User: The target is a HAD superfamily hydrolase from Haloarculaceae, or possibly one domain of it.

Target sequence: MAYETILFDMDGVLLTGYHTDPDVYRQAAAATLADFGIDYDGVPPGLVRPDDVAEIRTTCDDLGLAAAPAWAYRERAATDLENERIVAGDRVPFEDTAVLSALAGDRTLAIVSNNRQGTVRFAADYFDWPVEIARGRYPTLSEFGRRKPDGHLLRWTLDRLGTDDALFVGDRRSDVEAAHRVGIDTALLSRDDVPDGDPEPTHHIESLSELPDLL

Starting minibinder: MSDYDDFEKELRQFKKLIKKLSSKQAKPTKKAFKSLLKDLEKDDFVDDKDIIKMIREFIEELEEFLERREKR

Predicted complex (target, then binder):
């Protein structure tokens, strides 16, 4: 019997849409500036979709803000906004998530996502997904810097589950890379075209309904 | 070594800066960190009680900071 645990990415795998709407981040940045009392024309790109922690720090330094609290606030605001959109029906489970109940009968399931912890936990509860752990990133600079393809989120989750006998199901190259770094197998889910590349996934699938065939 | 090692370092650096926060920064900071604490307390899989305790103490320091500024 293969894989004691199956871990899933969330965006584009369990939940429709491949990323948080950029307007969520624009509004979160605006709310951050407003509550910290910053007078700024528009919103700074480094609080909307920064590439890395250094951009966040530079942006906050330029605004006279302490980066860690400003970022924590911005992440909180983005979480609240995204969760409202989920409640409104803007993002829903894919139909093939119906397979999760059967999979959970024989093995442990988990979510490992680059999305914010408050949204990942909310979605798992709201849609009643049968997961033991729903792990996103906490609203800190260090967690932002440790997003996939870094192995941190996967390693942390596997340690809590007490097993390395696992399959990670993701839809992006960063998912395959993160799994490779922690030494577990991957199923690359191609709902649309996904670029070939290294490292190769262990399995290629086009639907979550194919997962029972791999076990 | 703790899975939260980088997180602990981040919190320790921020605690050093608390004395330099303005009242404008302290209020939204407290709001954000209370939300973080709720997330950590809701996540049954979080087993690092020292991190949760550290965040609680940080929030208490912010509350005391704000109370002193309001009484002046």

Expert: Every structure and binding change here is computed rather than measured, reflecting how a model judges each variant's interface.

User: How do K42V, D43S and F45I rate as a change to the binder?

Expert: Very harmful, by prediction. In the binder's loop, Asp43 hydrogen-bonds to target Gln117 and Tyr138 and forms a salt bridge with Arg121. The shorter, uncharged serine loses all three. Ile45 keeps only Ile133 of the target patch that phenylalanine covers, and Val42 hardly reaches it to Arg121. Together, these losses probably loosen the loop.

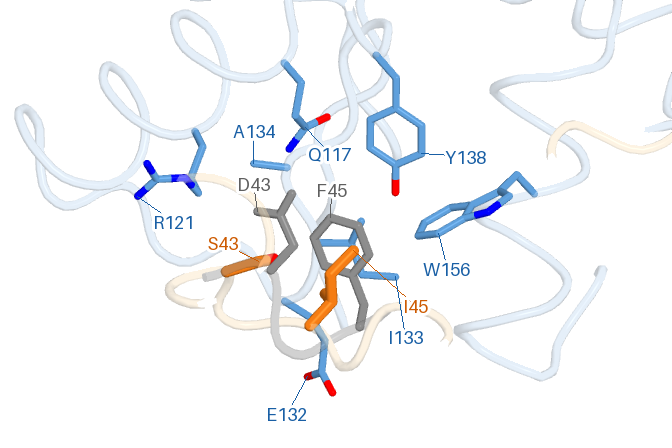
F45I and D43S near target Gln117, Arg121, Ile133 and Tyr138, with old side chains gray, new ones orange and target residues blue. These views use one predicted model apiece and draw its polar contacts as dashes; the text counts only contacts that most of the models share.

User: Do L40F, D43N and F45V strengthen binding?

Expert: No, predicted binding is far weaker, and the binder cannot be placed reliably. Asn43 lacks the charge that pairs with target Arg121, Val45 offers less hydrophobic surface, and Phe40 adds bulk where leucine meets target Tyr138. Any of these could matter.

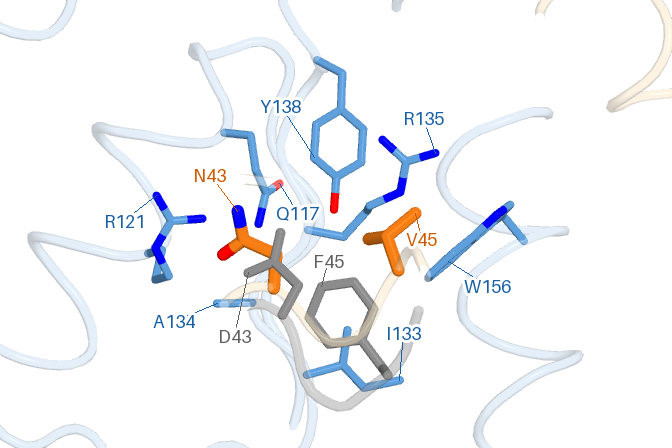
F45V and D43N, overlaid on the earlier pose, near target Arg121, Ile133 and Trp156.

User: Does the binder bind better with K24E, P28M and D47V?

Expert: No, it is predicted to be much worse. Val47 gives up the loop's salt bridge to target Arg160, and binder Asp3 loses its own. In helix 2, Met28 keeps proline's partners, target Asp35, Phe36 and Tyr73, while Glu24 brings a negative charge near Asp35. Poorer charge matching is a plausible cause.

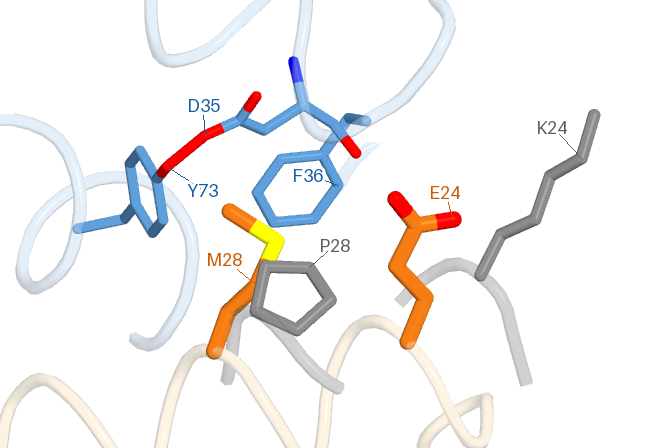
P28M and K24E beside target Asp35, Phe36 and Tyr73.

User: How would you rate E10D, F14L and L36T?

Expert: Most likely very harmful, and the modelled pose shifts. In helix 1, the shorter Asp10 still hydrogen-bonds to target Ser142 but loses glutamate's contacts with Ala68 and Leu141. Leu14 stays against target Pro69, while Thr36 keeps Pro139 and lets go of Tyr138. The shift makes blame hard to assign.

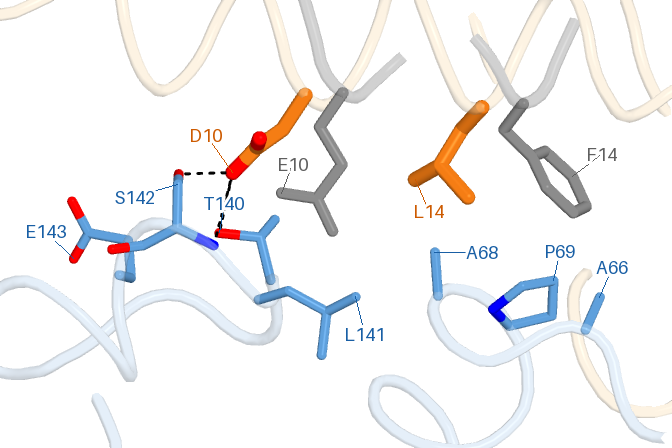
E10D and F14L near target Ala68, Pro69, Leu141 and Ser142.

User: Is binding stronger with F14M, Q25F and V46W?

Expert: No, it is expected to be far weaker. Met14 adds a contact with target Ala68, and Phe25 adds Leu65 and Ala66, but Trp46 finds no lasting partner. The pose shifts, separating binder Ala32 from target Tyr73 and binder Phe33 from Pro69. The extra bulk may unseat helix 2.

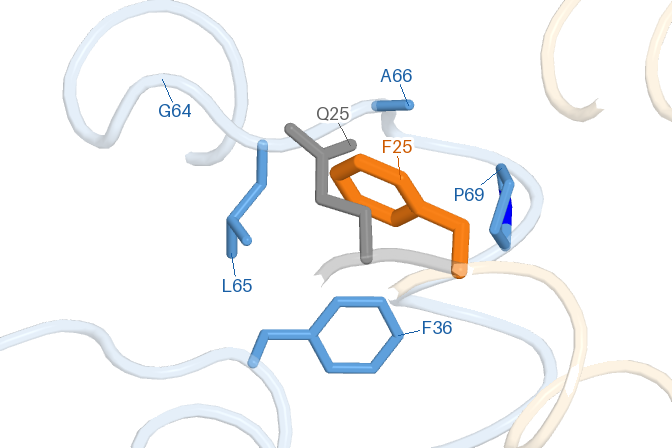
Q25F beside target Phe36, Leu65 and Ala66.

User: Does the binder do better with D3L, L36T, K42R and V46I?

Expert: Yes, predicted binding improves, and this becomes the running best. Asp3 in helix 1 pairs with target Arg160 but sits near the like-charged Asp159; leucine instead rests against Tyr138 and Glu143. Ile46 reaches target Tyr138 and Trp156, where valine only grazes Tyr138. Arg42 stays by target Arg121, and Thr36 keeps only Pro139. Hydrophobic cover around Tyr138 may explain the gain, though no substitution is tested alone.

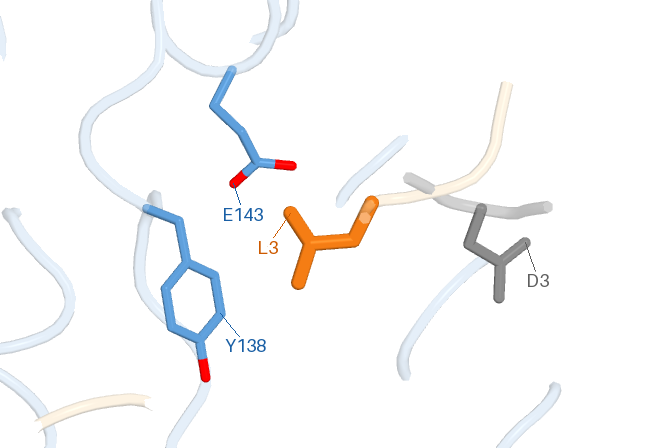
D3L near target Tyr138 and Glu143, with the old binder overlaid on the new pose.

User: How do D39M and F45L rate?

Expert: Beneficial, most likely, and both join the running best. Asp39 in helix 2 has little contact by now, whereas methionine lies against target Tyr138 and Pro139, rings that suit a flexible nonpolar chain. Leu45 keeps target Ile133 and Trp156 and trades Ala134 for Arg135. The backbones of binder Asp44 and Leu45 gain hydrogen bonds to target Arg160, suggesting a better seated loop.

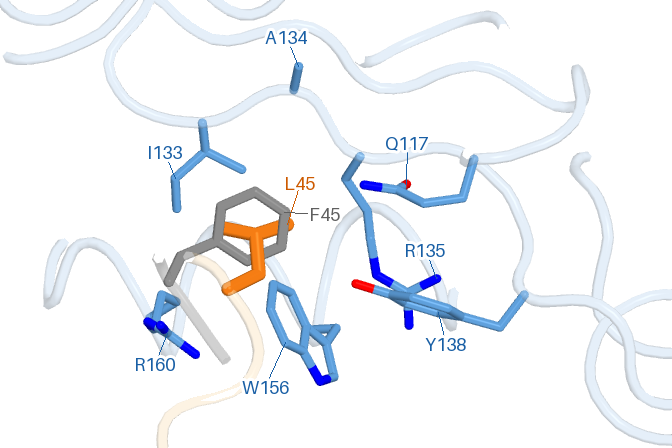
F45L among target Ile133, Arg135, Trp156 and Arg160.

User: Do L3A, K24R, K31R and L45I strengthen binding?

Expert: No, the prediction is far weaker binding. Ala3 leaves target Tyr138 and Glu143 for His152, and Ile45 loses Ile133. Arg31 keeps the salt bridge to target Asp35 but loses Tyr73 and approaches the positive Arg76. Arg24 gains a hydrogen bond to the backbone of target Ala34, evidently too little to compensate.

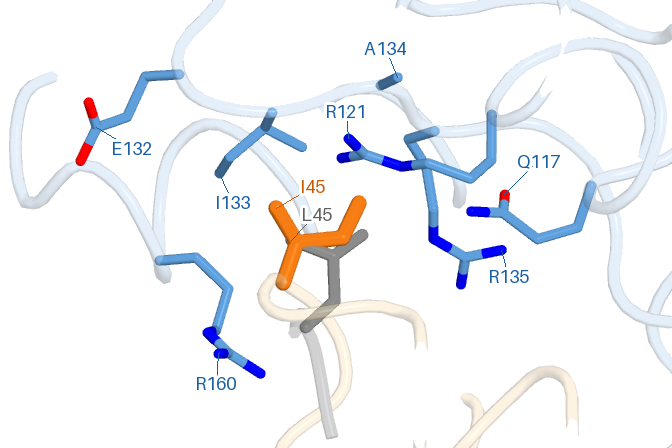
L45I near target Ile133, Arg135 and Arg160.

User: Is the binder better with F7V, K24A and E67K?

Expert: No, it is predicted to be worse. Phe7 in helix 1 covers target Tyr138 and Thr140, while valine only brushes Thr140. Binder positions 24 and 67 have little or no target contact either way, so the missing ring is the likeliest explanation.

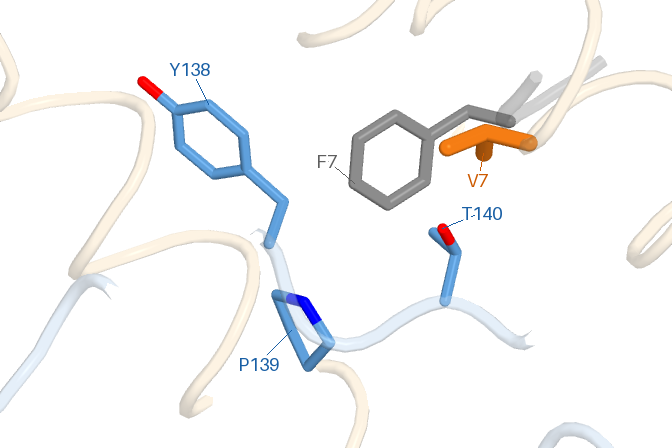
F7V near target Tyr138, Pro139 and Thr140.

User: What is your rating of K24Q and P28F?

Expert: Very harmful in the prediction, which finds no dependable placement for the binder. Lys24 is peripheral, but Pro28 nestles against target Asp35, Phe36 and Tyr73. A rigid phenyl ring may be too large there.

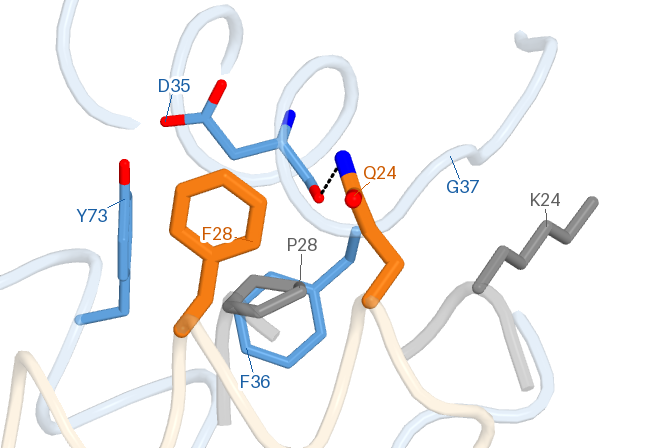
P28F and K24Q near target Asp35, Phe36 and Tyr73.

User: Do M1S and F33M make binding stronger?

Expert: No, computed binding is much weaker. Phe33 in helix 2 lies against target Pro69, while methionine merely skims Ala72. Aromatic rings stack well on proline, so that loss may be costly. Ser1 also drops methionine's faint contacts with target Ser142 and Arg146.

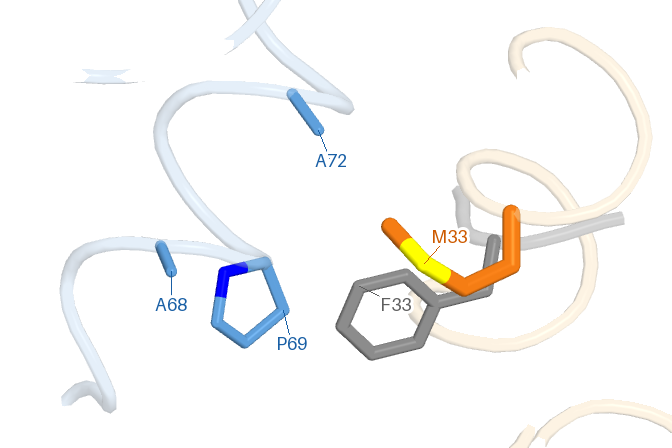
F33M near target Ala68, Pro69 and Ala72.

User: Does the binder bind better with M1Q, D6G, F33K and M39I?

Expert: No, it is predicted to be far worse, and its position becomes uncertain. Gly6 removes the side chain that bonds to target Ser142 and Arg146, and may destabilize helix 1. Lys33 puts a charge where a ring meets target Pro69, and Ile39 has less reach than methionine. The effects of these and Gln1 cannot be separated.

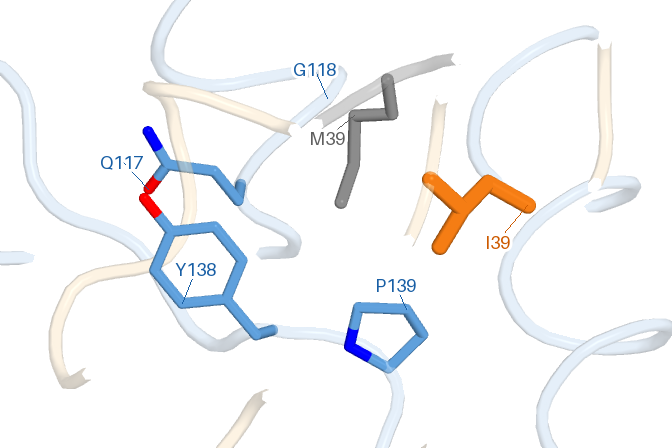
M39I, overlaid on the earlier pose, near target Tyr138 and Pro139.

User: How do M1Y and L3K rate?

Expert: Most likely very harmful. Lys3 meets target Trp156 instead of Tyr138 and Glu143, Tyr1 makes no lasting contact, and binder Asp6 loses its hydrogen bond to target Ser142. The start of helix 1 seems to sit less well.

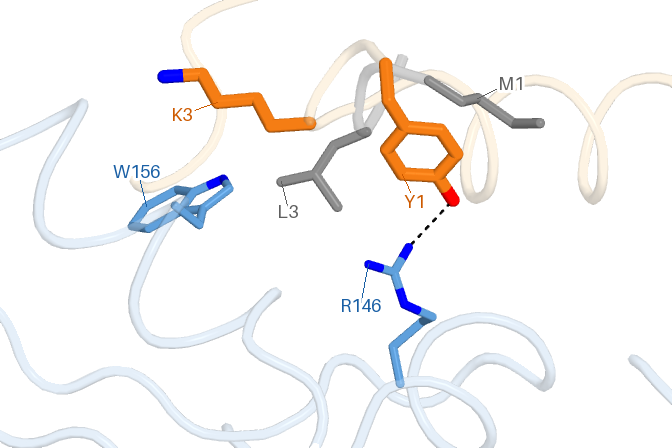
L3K and M1Y near target Arg146 and Trp156, with the old binder overlaid on the new pose.

User: Do M1K and F7Y strengthen binding?

Expert: No, predicted binding falls sharply. Tyr7 keeps target Thr140 but loses Tyr138, Lys1 holds nothing, and binder Asp6 parts from target Ser142. The added hydroxyl may fit poorly, although the new charge at the binder's tip could also contribute.

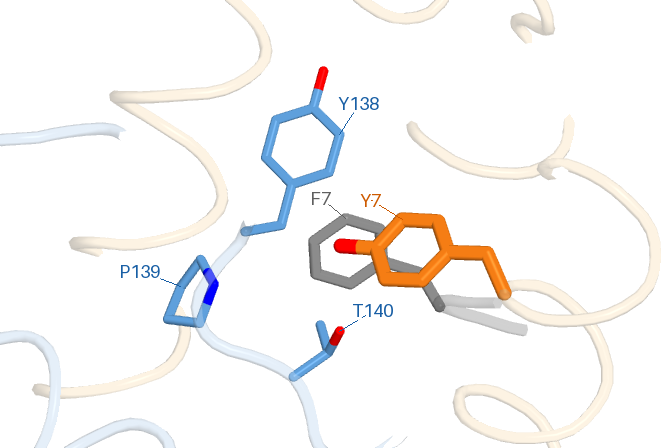
F7Y near target Tyr138, Pro139 and Thr140.

User: Is binding better with L3H, Q13H, P28A and F33Y?

Expert: No, it is modelled as far worse, with a shifted pose. His3 loses leucine's contacts, and His13 makes no steady ones. Ala28 retains only target Phe36, while Tyr33 stays on Pro69. Binder Asp6 again leaves target Ser142, which suggests trouble in helix 1.

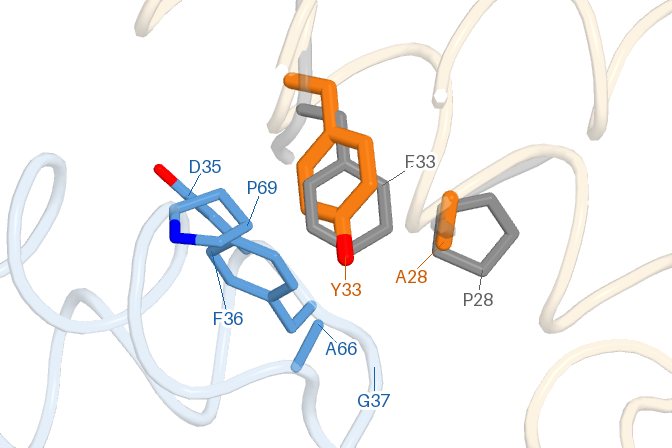
P28A and F33Y near target Phe36 and Pro69, with the old binder overlaid on the new pose.

User: How would you rate D6E and F7H?

Expert: Very harmful, most likely. The pose shifts, and Glu6 pairs with target Arg57 instead of Ser142 and Arg146. The more polar His7 holds neither target Tyr138 nor Thr140, and binder Leu3 and Glu10 lose contacts too. Keeping a charge and a ring apparently does not keep helix 1 in place.

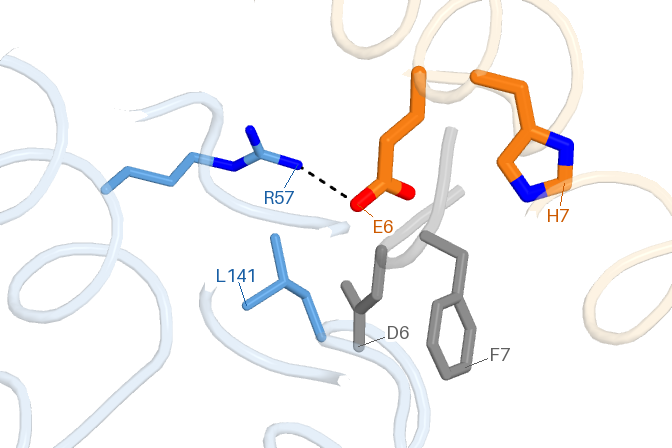
D6E and F7H near target Arg57 and Leu141, with the old binder overlaid on the new pose.

User: Do Q25F and L45M strengthen binding?

Expert: No, it is expected to be much weaker. Phe25 gains target Ile38 and Leu65 but cannot make glutamine's hydrogen bond to the Gly64 backbone. Met45 keeps target Ile133 and Trp156, yet loses Arg135 and the backbone hydrogen bond to Arg160. The new nonpolar contacts may not repay those bonds.

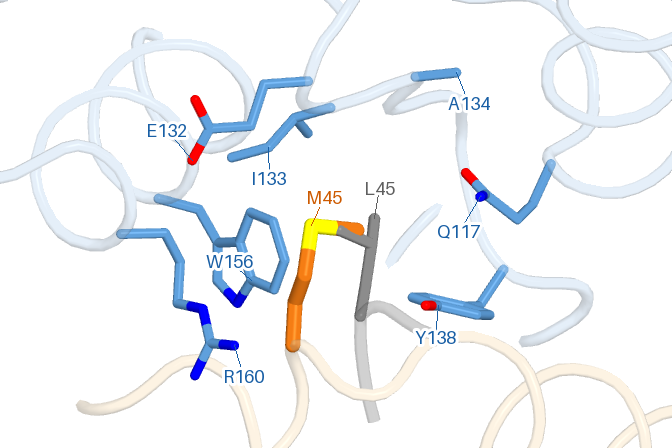
L45M among target Ile133, Trp156 and Arg160.

User: Does the binder bind better with S2T, F14L and P28A?

Expert: Yes, it is predicted to bind better, and all three join the running best. Ala28 keeps target Asp35, Phe36 and Tyr73, Leu14 keeps Pro69 but loses Ala66, and Thr2 stays off the target. Binder Asp6 gains target Thr140, and binder Met39 gains Gln117. These modest changes do not clearly explain the improvement. F14L and P28A both appear in earlier losing rounds, so their companions there may have been responsible.

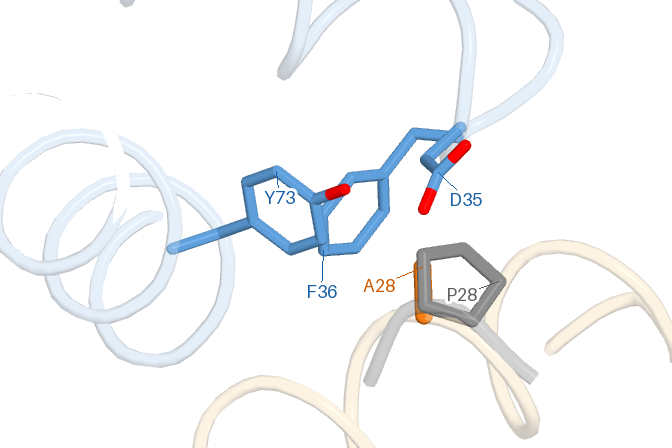
P28A against target Asp35, Phe36 and Tyr73.

User: Which design is best overall, and what does this target want?

Expert: The best carries S2T, D3L, F14L, P28A, L36T, D39M, K42R, F45L and V46I. Its modelled interface is confident, and its predicted binding is far better than at the start.

Final sequence: MTLYDDFEKELRQLKKLIKKLSSKQAKATKKAFKSTLKMLERDDLIDDKDIIKMIREFIEELEEFLERREKR

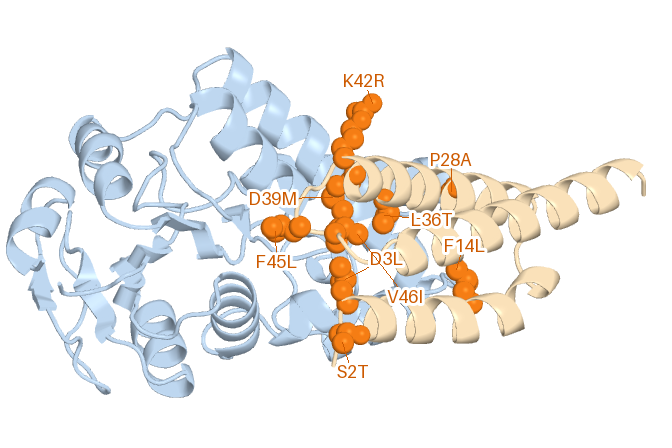
The final complex, with the target pale blue, the binder pale orange and side chains that differ from the start as orange spheres.

Because substitutions come in groups, preferences at single positions are inferences. The predictions favor nonpolar cover around target Tyr138, Pro139 and Thr140, supplied by binder Leu3, Phe7, Met39, Leu40 and Ile46. Alongside these, they favor binder Asp6 hydrogen-bonding to target Ser142 and Glu10 reaching the Leu141 backbone.

On the target's helices, they favor binder Phe33 and Leu14 against Pro69, and small side chains at binder positions 28 and 32 against Tyr73. Binder Gln25 supplies a hydrogen bond to target Gly64, and binder Lys31 a salt bridge to target Asp35.

In the binder's loop, they favor leucine at 45 against target Ile133, Arg135 and Trp156. The aspartates around it suit polar and positive target partners: Asp43 bonds to Gln117 and Tyr138, Asp44 pairs with Arg121, and Asp47 with Arg160.

The predictions argue against removing the binder's charges at 43 and 47, placing bulky residues at 25, 28 or 46, replacing Leu3 with a small or polar residue, or putting isoleucine, valine or methionine at 45. Even conservative changes at binder positions 6, 7 and 10 appear only in designs predicted to bind worse.